Target: NOG1 N-terminal helical domain-containing protein, from Altiarchaeales archaeon.

Target sequence: MDSKEDAVLARSRDKLKRDVETSVLKSADDILNIAEVAIGDPQRYRAFRSKVLRSANDAVREIKKTIDMNYQVLFVPTNEDIIQVRRPSISDRQV

Starting binder: MLKKVIKKIFKKFIENSEELFKKAIKNKISPKIILLIFFIFFKFFFDVLSDDDPELEKEFKKFVKKAIKKFKKKIKKAKKKK

The two are predicted to dock like this:
Amino acid sequence: MDSKEDAVLARSRDKLKRDVETSVLKSADDILNIAEVAIGDPQRYRAFRSKVLRSANDAVREIKKTIDMNYQVLFVPTNEDIIQVRRPSISDRQV
Amino acid sequence: MLKKVIKKIFKKFIENSEELFKKAIKNKISPKIILLIFFIFFKFFFDVLSDDDPELEKEFKKFVKKAIKKFKKKIKKAKKKK
Repeated sequence: MDSKEDAVLARSRDKLKRDVETSVLKSADDILNIAEVAIGDPQRYRAFRSKVLRSANDAVREIKKTIDMNYQVLFVPTNEDIIQVRRPSISDRQV
Repeated sequence: MLKKVIKKIFKKFIENSEELFKKAIKNKISPKIILLIFFIFFKFFFDVLSDDDPELEKEFKKFVKKAIKKFKKKIKKAKKKK
């Protein structure tokens, strides 16, 4: 439809994917830092680490799919974005 | 793994999810998409963090339920400010 709206949606989608990936991987890292101190047995820690990292990677993949599948259907730009662009500002009258 | 350590992990996990929630709200993401993201986020960590222990499963679910209630309240308040 409108190619400008498509570009805005694509940038917002890509930003959300990056924010989610960063947050999920940070969560995995924080969990593993706590577990590394608490688990004395290296083999048990490595087994736990493998499970955590697998879960984190799977979560990132599934969330990215969900964003792609639902973002275009469920996300609608709000009137607030349009109003901000069209709203005359008294401060701008200082021309 | 000691129960105290697991609860520390649960708290840290929830803190990180709250930070992501704030970013999603700032970016004006649909509430339905936000809740779907958190459902998936919590689902994939559930098995690892509960370690097939029914008591830990119960505790993790409590933390998650509390977090979801907070998120729904914040979504409601953000809409009401109009």

Every structure and every binding effect described here is computed from models; none has been measured.

## Mutant 1: S30G and F44I

This mutant pairs S30G with F44I, and it is predicted to bind far more weakly than the parent sequence, which stays in place. In the parent, binder S30 sits in the loop between helices 1 and 2, against target L74, while binder F44 on helix 2 covers target D58, A59 and E62. The mutant gives no reliable modelled complex, so its new contacts cannot be read. Both edits remove side-chain bulk, which may contribute, but the pair does not show which one matters.

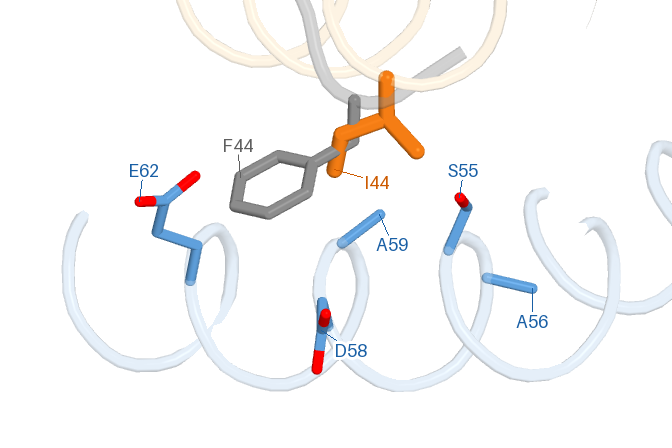
Close-up of F44I, with the old side chain in gray, the new one in orange and target residues S55, A56, D58, A59 and E62 in blue. Each close-up shows one of several predicted models, with close polar atoms joined by dashes; the text follows the consensus of the predictions, so the two can differ.

## Mutant 2: F13N and K28V

Here F13N on helix 1 comes with K28V in the loop. Predicted binding falls sharply, and the parent sequence is kept. Before the edits, binder F13 only grazes target S27 and I31, and binder K28 only grazes target F75. Again the model settles on no dependable arrangement. Asparagine is polar where phenylalanine is greasy, a poor match for I31, so F13N is a plausible contributor. K28V was changed at the same time, however, and cannot be cleared.

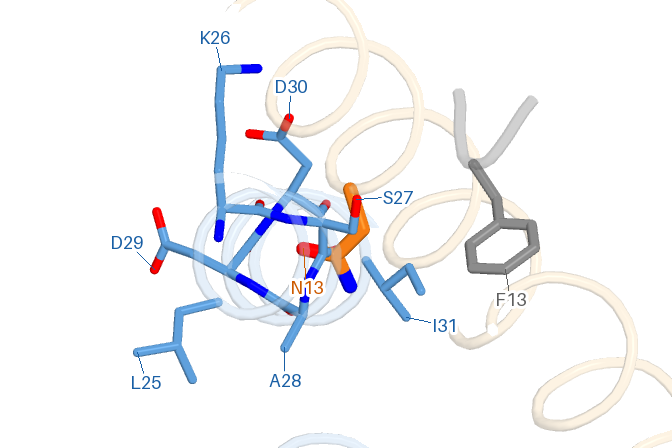
Close-up of F13N, the variant laid onto the earlier design's pose, with target residues L25 to I31 drawn.

## Mutant 3: F13L and K82Q

Position 13 changes again, now as F13L, together with K82Q at the binder's C-terminal end. The mutant is predicted to bind more tightly and becomes the parent sequence. Binder L13 now rests firmly against target S27 and I31, which F13 only grazed, and binder F45 on helix 2 also gains contact with S27. Residue 82 touches nothing on the target before or after. The improvement therefore probably comes from F13L, perhaps because leucine is still greasy but less bulky, though the two edits are not separated.

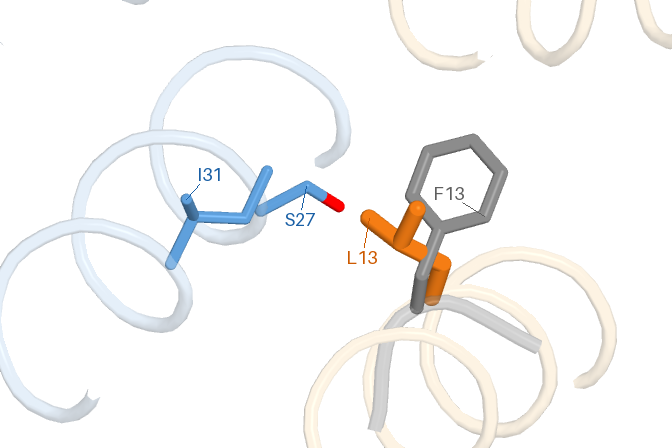
Close-up of F13L, the old binder laid onto the new pose, with target residues S27 and I31 drawn.

## Mutant 4: F41Y

The single edit F41Y leaves predicted binding about where it was, and the parent sequence does not change. Binder F41, on helix 2, lies against target V24 and S27. Y41 keeps V24, adds contact with S23, and hydrogen-bonds to S23, to the S23 backbone and to S27. These new bonds bring no predicted gain. One possible reason is that the added hydroxyl gives up water contacts to make them.

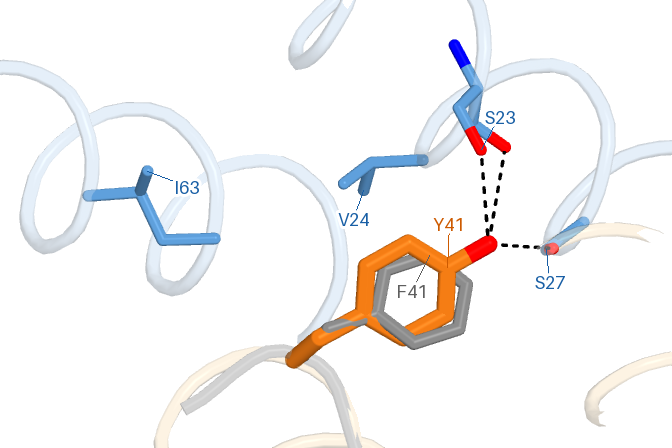
Close-up of F41Y, with target residues S23, V24, S27 and I63 drawn.

## Mutant 5: F44Y

F44Y, made alone, is predicted to bind about as well as the parent sequence, which is retained. In the parent, binder F44 covers target D58, A59 and E62, and its backbone hydrogen-bonds to S55. Y44 holds the same three residues, packs against S55 as well, and hydrogen-bonds to E62. Tyrosine keeps the aromatic ring and adds a polar group that suits acidic E62, yet the extra bond earns nothing visible in the prediction.

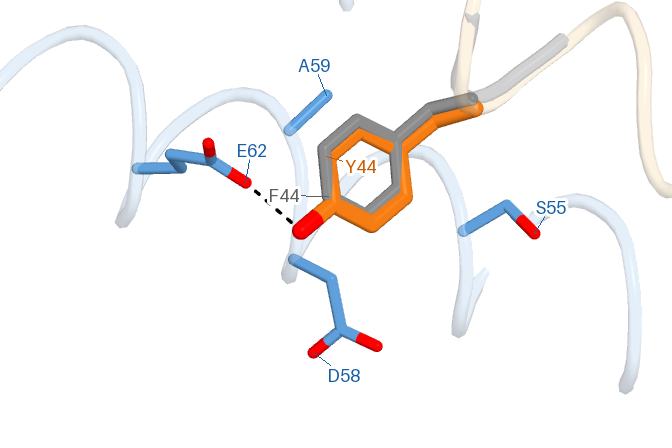
Close-up of F44Y, with target residues S55, D58, A59 and E62 drawn.

## Mutant 6: F44K

With F44K the same position receives a positive charge. Predicted binding is again level with the parent sequence, and the edit is not carried forward. Binder K44 still lies along target D58 and A59 and forms a salt bridge with E62, while binder L49, further along helix 2, loses its contact with target I31. Opposite charges suit each other at E62, and that attraction may offset the lost greasy contact.

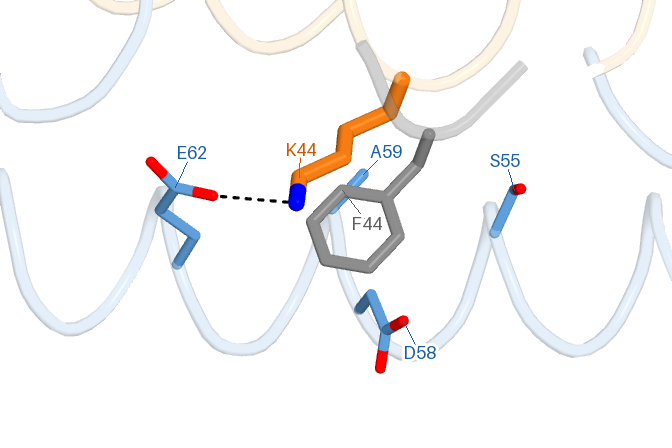
Close-up of F44K, with target residues S55, D58, A59 and E62 drawn.

## Mutant 7: I33V and F44Y

I33V joins F44Y, both on helix 2. The pair is predicted to neither boost nor diminish binding noticeably, so the parent sequence stands. Binder V33 keeps the contacts I33 had with target N70 and L74, and Y44 repeats its packing and its hydrogen bond to E62. Valine is slightly smaller than isoleucine but just as greasy, which fits the unchanged contacts.

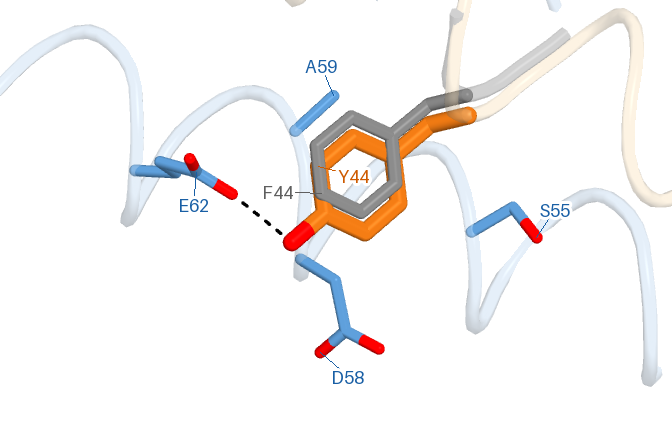
Close-up of F44Y in the mutant that also carries I33V, with target residues S55, D58, A59 and E62 drawn.

## Mutant 8: F44Y and K79S

F44Y returns, this time with K79S on helix 3. No meaningful change in binding is predicted, and the parent sequence remains. Binder K79 only brushes target I82, and S79 makes no lasting contact, so little is lost there. Y44 behaves as before, and neighboring binder K43 picks up a salt bridge with target E62. Even this added charge pairing leaves the prediction level.

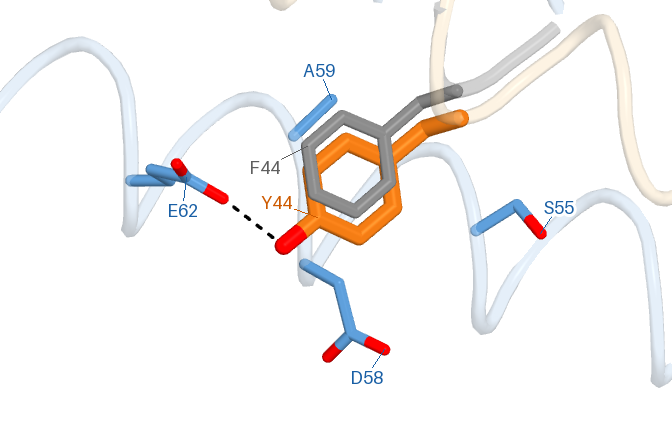
Close-up of F44Y in the mutant that also carries K79S, with target residues S55, D58, A59 and E62 drawn.

## Mutant 9: I29L and L49K

This mutant combines I29L in the loop with L49K on helix 2. It is predicted to bind far more weakly, and the parent sequence is kept. Binder I29 touches target L16, L74 and F75; L29 keeps L16 but swaps the other two for N70 and Y71. Binder L49 packs against target I31 and F48, whereas K49 touches nothing. The whole pose shifts, and L13 and L20 lose contacts on helix 1. A charged lysine is a poor substitute for leucine beside I31 and F48, but I29L may share the blame.

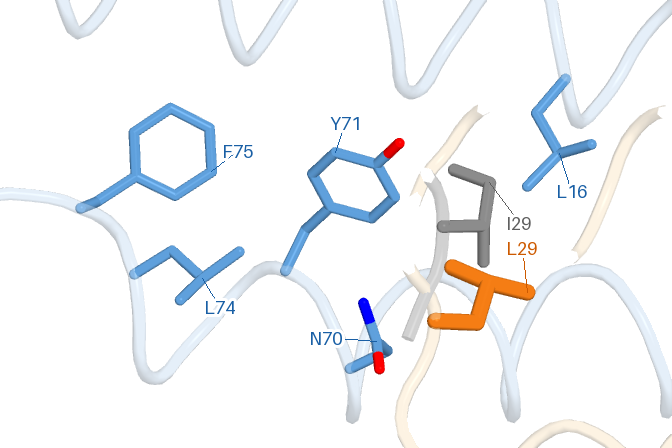
Close-up of I29L, with target residues L16, N70, Y71, L74 and F75 drawn.

## Mutant 10: I29V and S30M

Two neighboring loop residues change together, I29V and S30M. The mutant is predicted to bind more tightly and becomes the new parent sequence. Binder V29 keeps target L16 and F75 but gives up L74. Binder M30 retains the backbone-to-backbone hydrogen bond with L74 and now also lays its side chain over L74, F75 and V76. Methionine's long, greasy side chain suits this stretch, so S30M is the likelier source of the gain, although I29V is not tested apart from it.

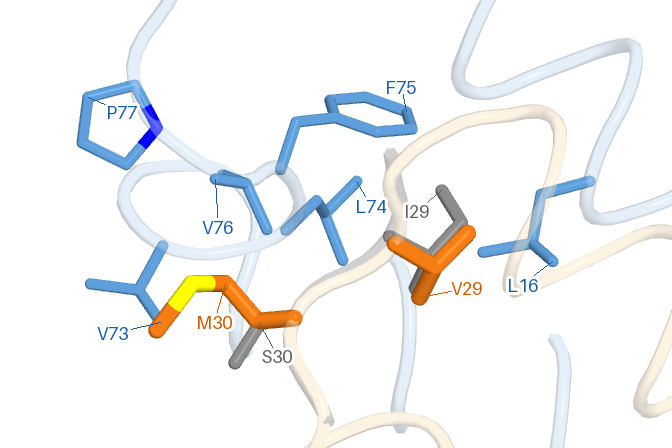
Close-up of S30M and I29V, with target residues L16, V73, L74, F75, V76 and P77 drawn.

## Mutant 11: N27E and V48H

N27E, at the end of helix 1, is paired with V48H on helix 2. Predicted binding weakens, and the parent sequence is unchanged. Binder E27 stays against target K15 and adds a salt bridge to it. Binder V48 had packed on target F48, K51 and V52; H48 loses all three and touches only S55, while L49 lets go of I31. The losses lie around V48H, where a more polar side chain replaces a greasy one, but the pair leaves the cause unproven.

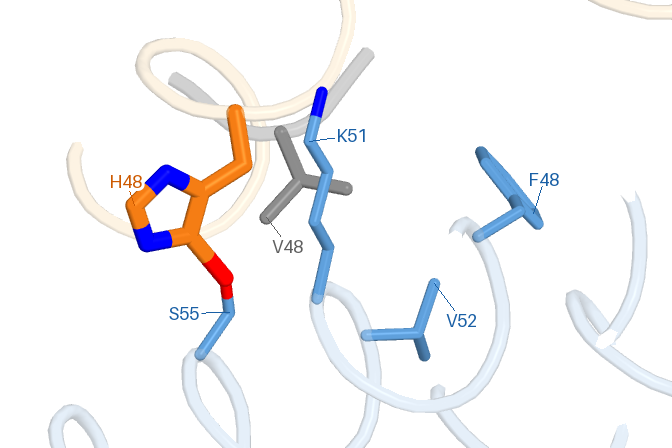
Close-up of V48H, with target residues F48, K51, V52 and S55 drawn.

## Mutant 12: A24L

A24L is a lone edit on helix 1. It is predicted to boost binding, and it joins the parent sequence. Binder A24 has no steady target contact, and L24 manages only a light touch on target L16. Meanwhile L13 loses its packing on S27, N27 its packing on K15, and I37 its packing on L16. The credit belongs to A24L because nothing else changes, but the contacts do not explain the gain.

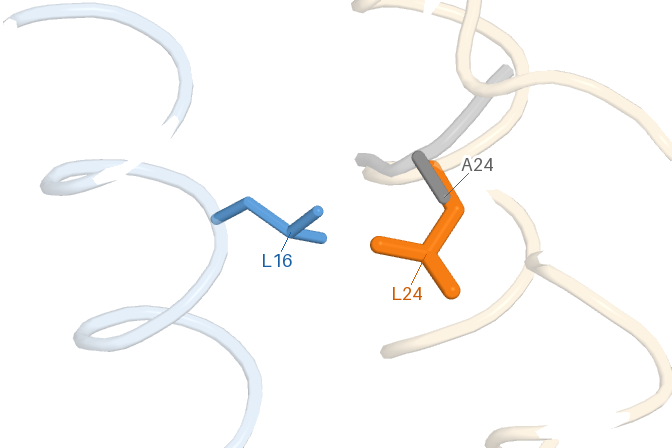
Close-up of A24L, with target residue L16 drawn.

## Mutant 13: K8E and F44Y

K8E reverses a charge on helix 1, and F44Y accompanies it. The mutant is predicted to bind about as well as the parent sequence, which stays. Binder E8 still packs on target I34, as K8 did, and binder M1 gains contact with A35. Y44 again hydrogen-bonds to target E62, and K43 forms a salt bridge with the same residue. With I34 uncharged, the sign of the charge at position 8 may matter little.

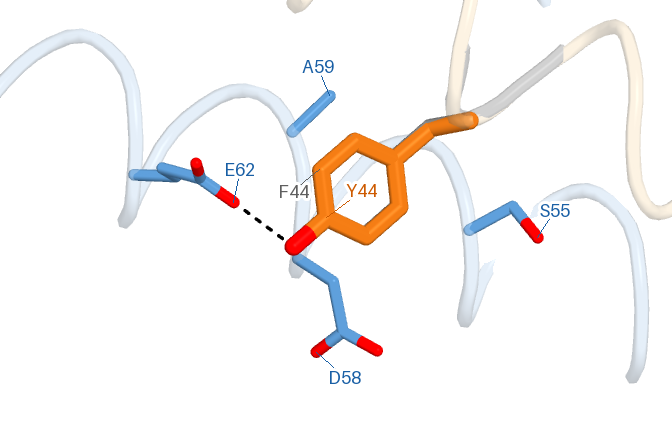
Close-up of F44Y in the mutant that also carries K8E, with target residues S55, D58, A59 and E62 drawn.

## Mutant 14: I40L and D52E

I40L on helix 2 is combined with D52E in the following loop. Predicted binding barely moves, and neither edit is kept. Binder L40 holds target E62 and I63 but loses T66. Binder D52 makes no steady contact, while the longer E52 reaches salt bridges with target R44 and K51 and packs on F48. L49 also loses I31. New charge pairing and lost greasy contacts may roughly cancel.

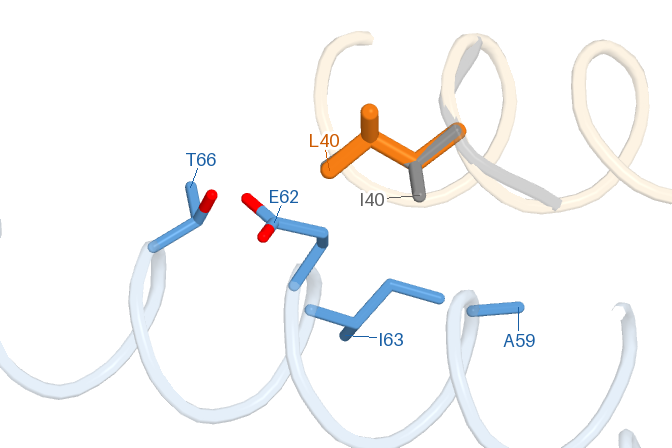
Close-up of I40L, with target residues A59, E62, I63 and T66 drawn.

## Mutant 15: N27Q and D52E

D52E appears once more, now with N27Q at the end of helix 1. The prediction is again level with the parent sequence, which is retained. Binder Q27 packs on target K15 and hydrogen-bonds to D19, where N27 had only light contacts. E52 pairs with R44 and packs on F48. Against this, L20 loses D19, I40 loses T66 and L49 loses I31. The polar gains may be paid for by these losses.

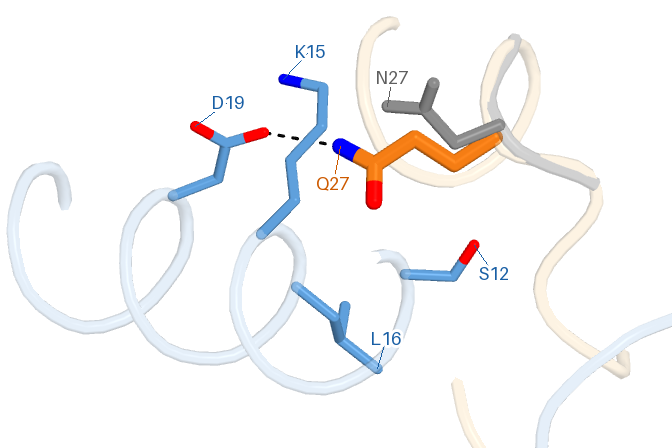
Close-up of N27Q, with target residues S12, K15, L16 and D19 drawn.

## Mutant 16: L13Q and L24Q

Both helix 1 leucines become glutamine, as L13Q and L24Q. The mutant is predicted to bind far more weakly, so the parent sequence stands. On paper the new side chains do more: Q13 packs on and hydrogen-bonds to target S27, and Q24 packs on L16 and hydrogen-bonds to D19. Elsewhere, F45 loses V24 and A28, and V48 loses K51. Swapping greasy side chains for polar ones probably hurts here, but the two edits cannot be ranked.

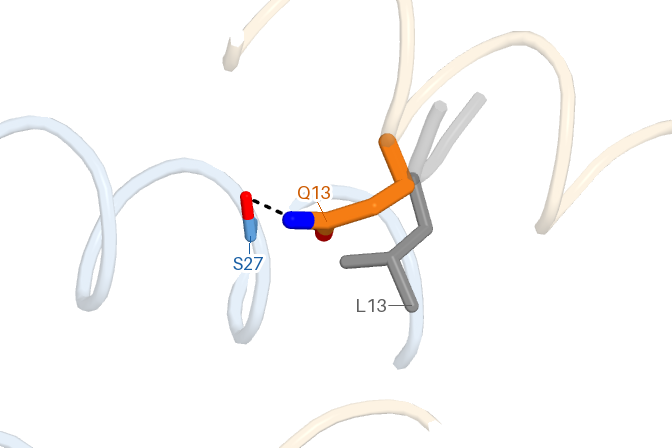
Close-up of L13Q, with target residue S27 drawn.

## Final sequence

The best design overall carries F13L, K82Q, I29V, S30M and A24L, and is predicted to bind far more tightly than the starting binder.

Final binder: MLKKVIKKIFKKLIENSEELFKKLIKNKVMPKIILLIFFIFFKFFFDVLSDDDPELEKEFKKFVKKAIKKFKKKIKKAKKKQ

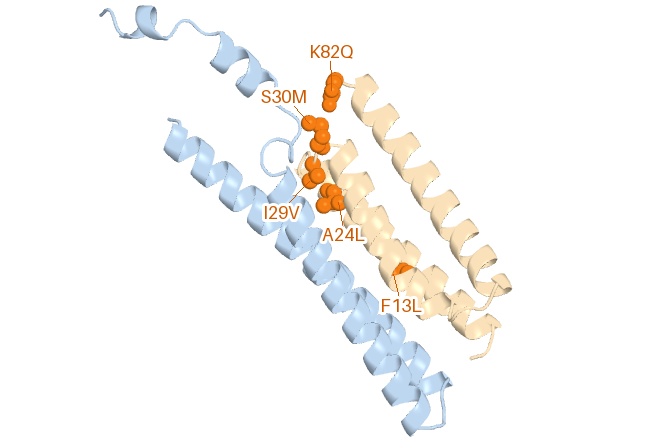
The whole final complex, with the target in pale blue, the binder in pale orange and the side chains that differ from the start as orange spheres.

## What this target wants from a binder

The predictions favor a binder that lays two greasy helix faces on the target and closes the loop between them over L74, F75 and V76.

On helix 1, V5 and I9 meet target A38, I31 and I34, while N16 hydrogen-bonds to K26, S27 and D30; none of these three is tested by an edit. Position 13 favors leucine, with polar replacements appearing only in pairs that fare much worse. Position 24 also favors leucine over alanine, for reasons the contacts leave open.

In the loop, position 30 favors a long, greasy side chain such as methionine. Valine at 29 works beside it, though its own effect is unknown.

On helix 2, I33, L36, I37 and I40 line up along target I63, T66, N70 and L74, and F45 reaches V24 and I31. Positions 48 and 49 look best left as valine and leucine, facing F48, V52 and I31, since the pairs that place histidine or lysine there are predicted to bind more weakly. Position 44 is forgiving: phenylalanine, tyrosine and lysine come out alike, while isoleucine is seen only in a failing pair.

The main thing to avoid is trading greasy contact for polar contact. Added hydrogen bonds and salt bridges to S23, E62, D19 or R44 never bring a predicted gain in these mutants, even where the charges match well.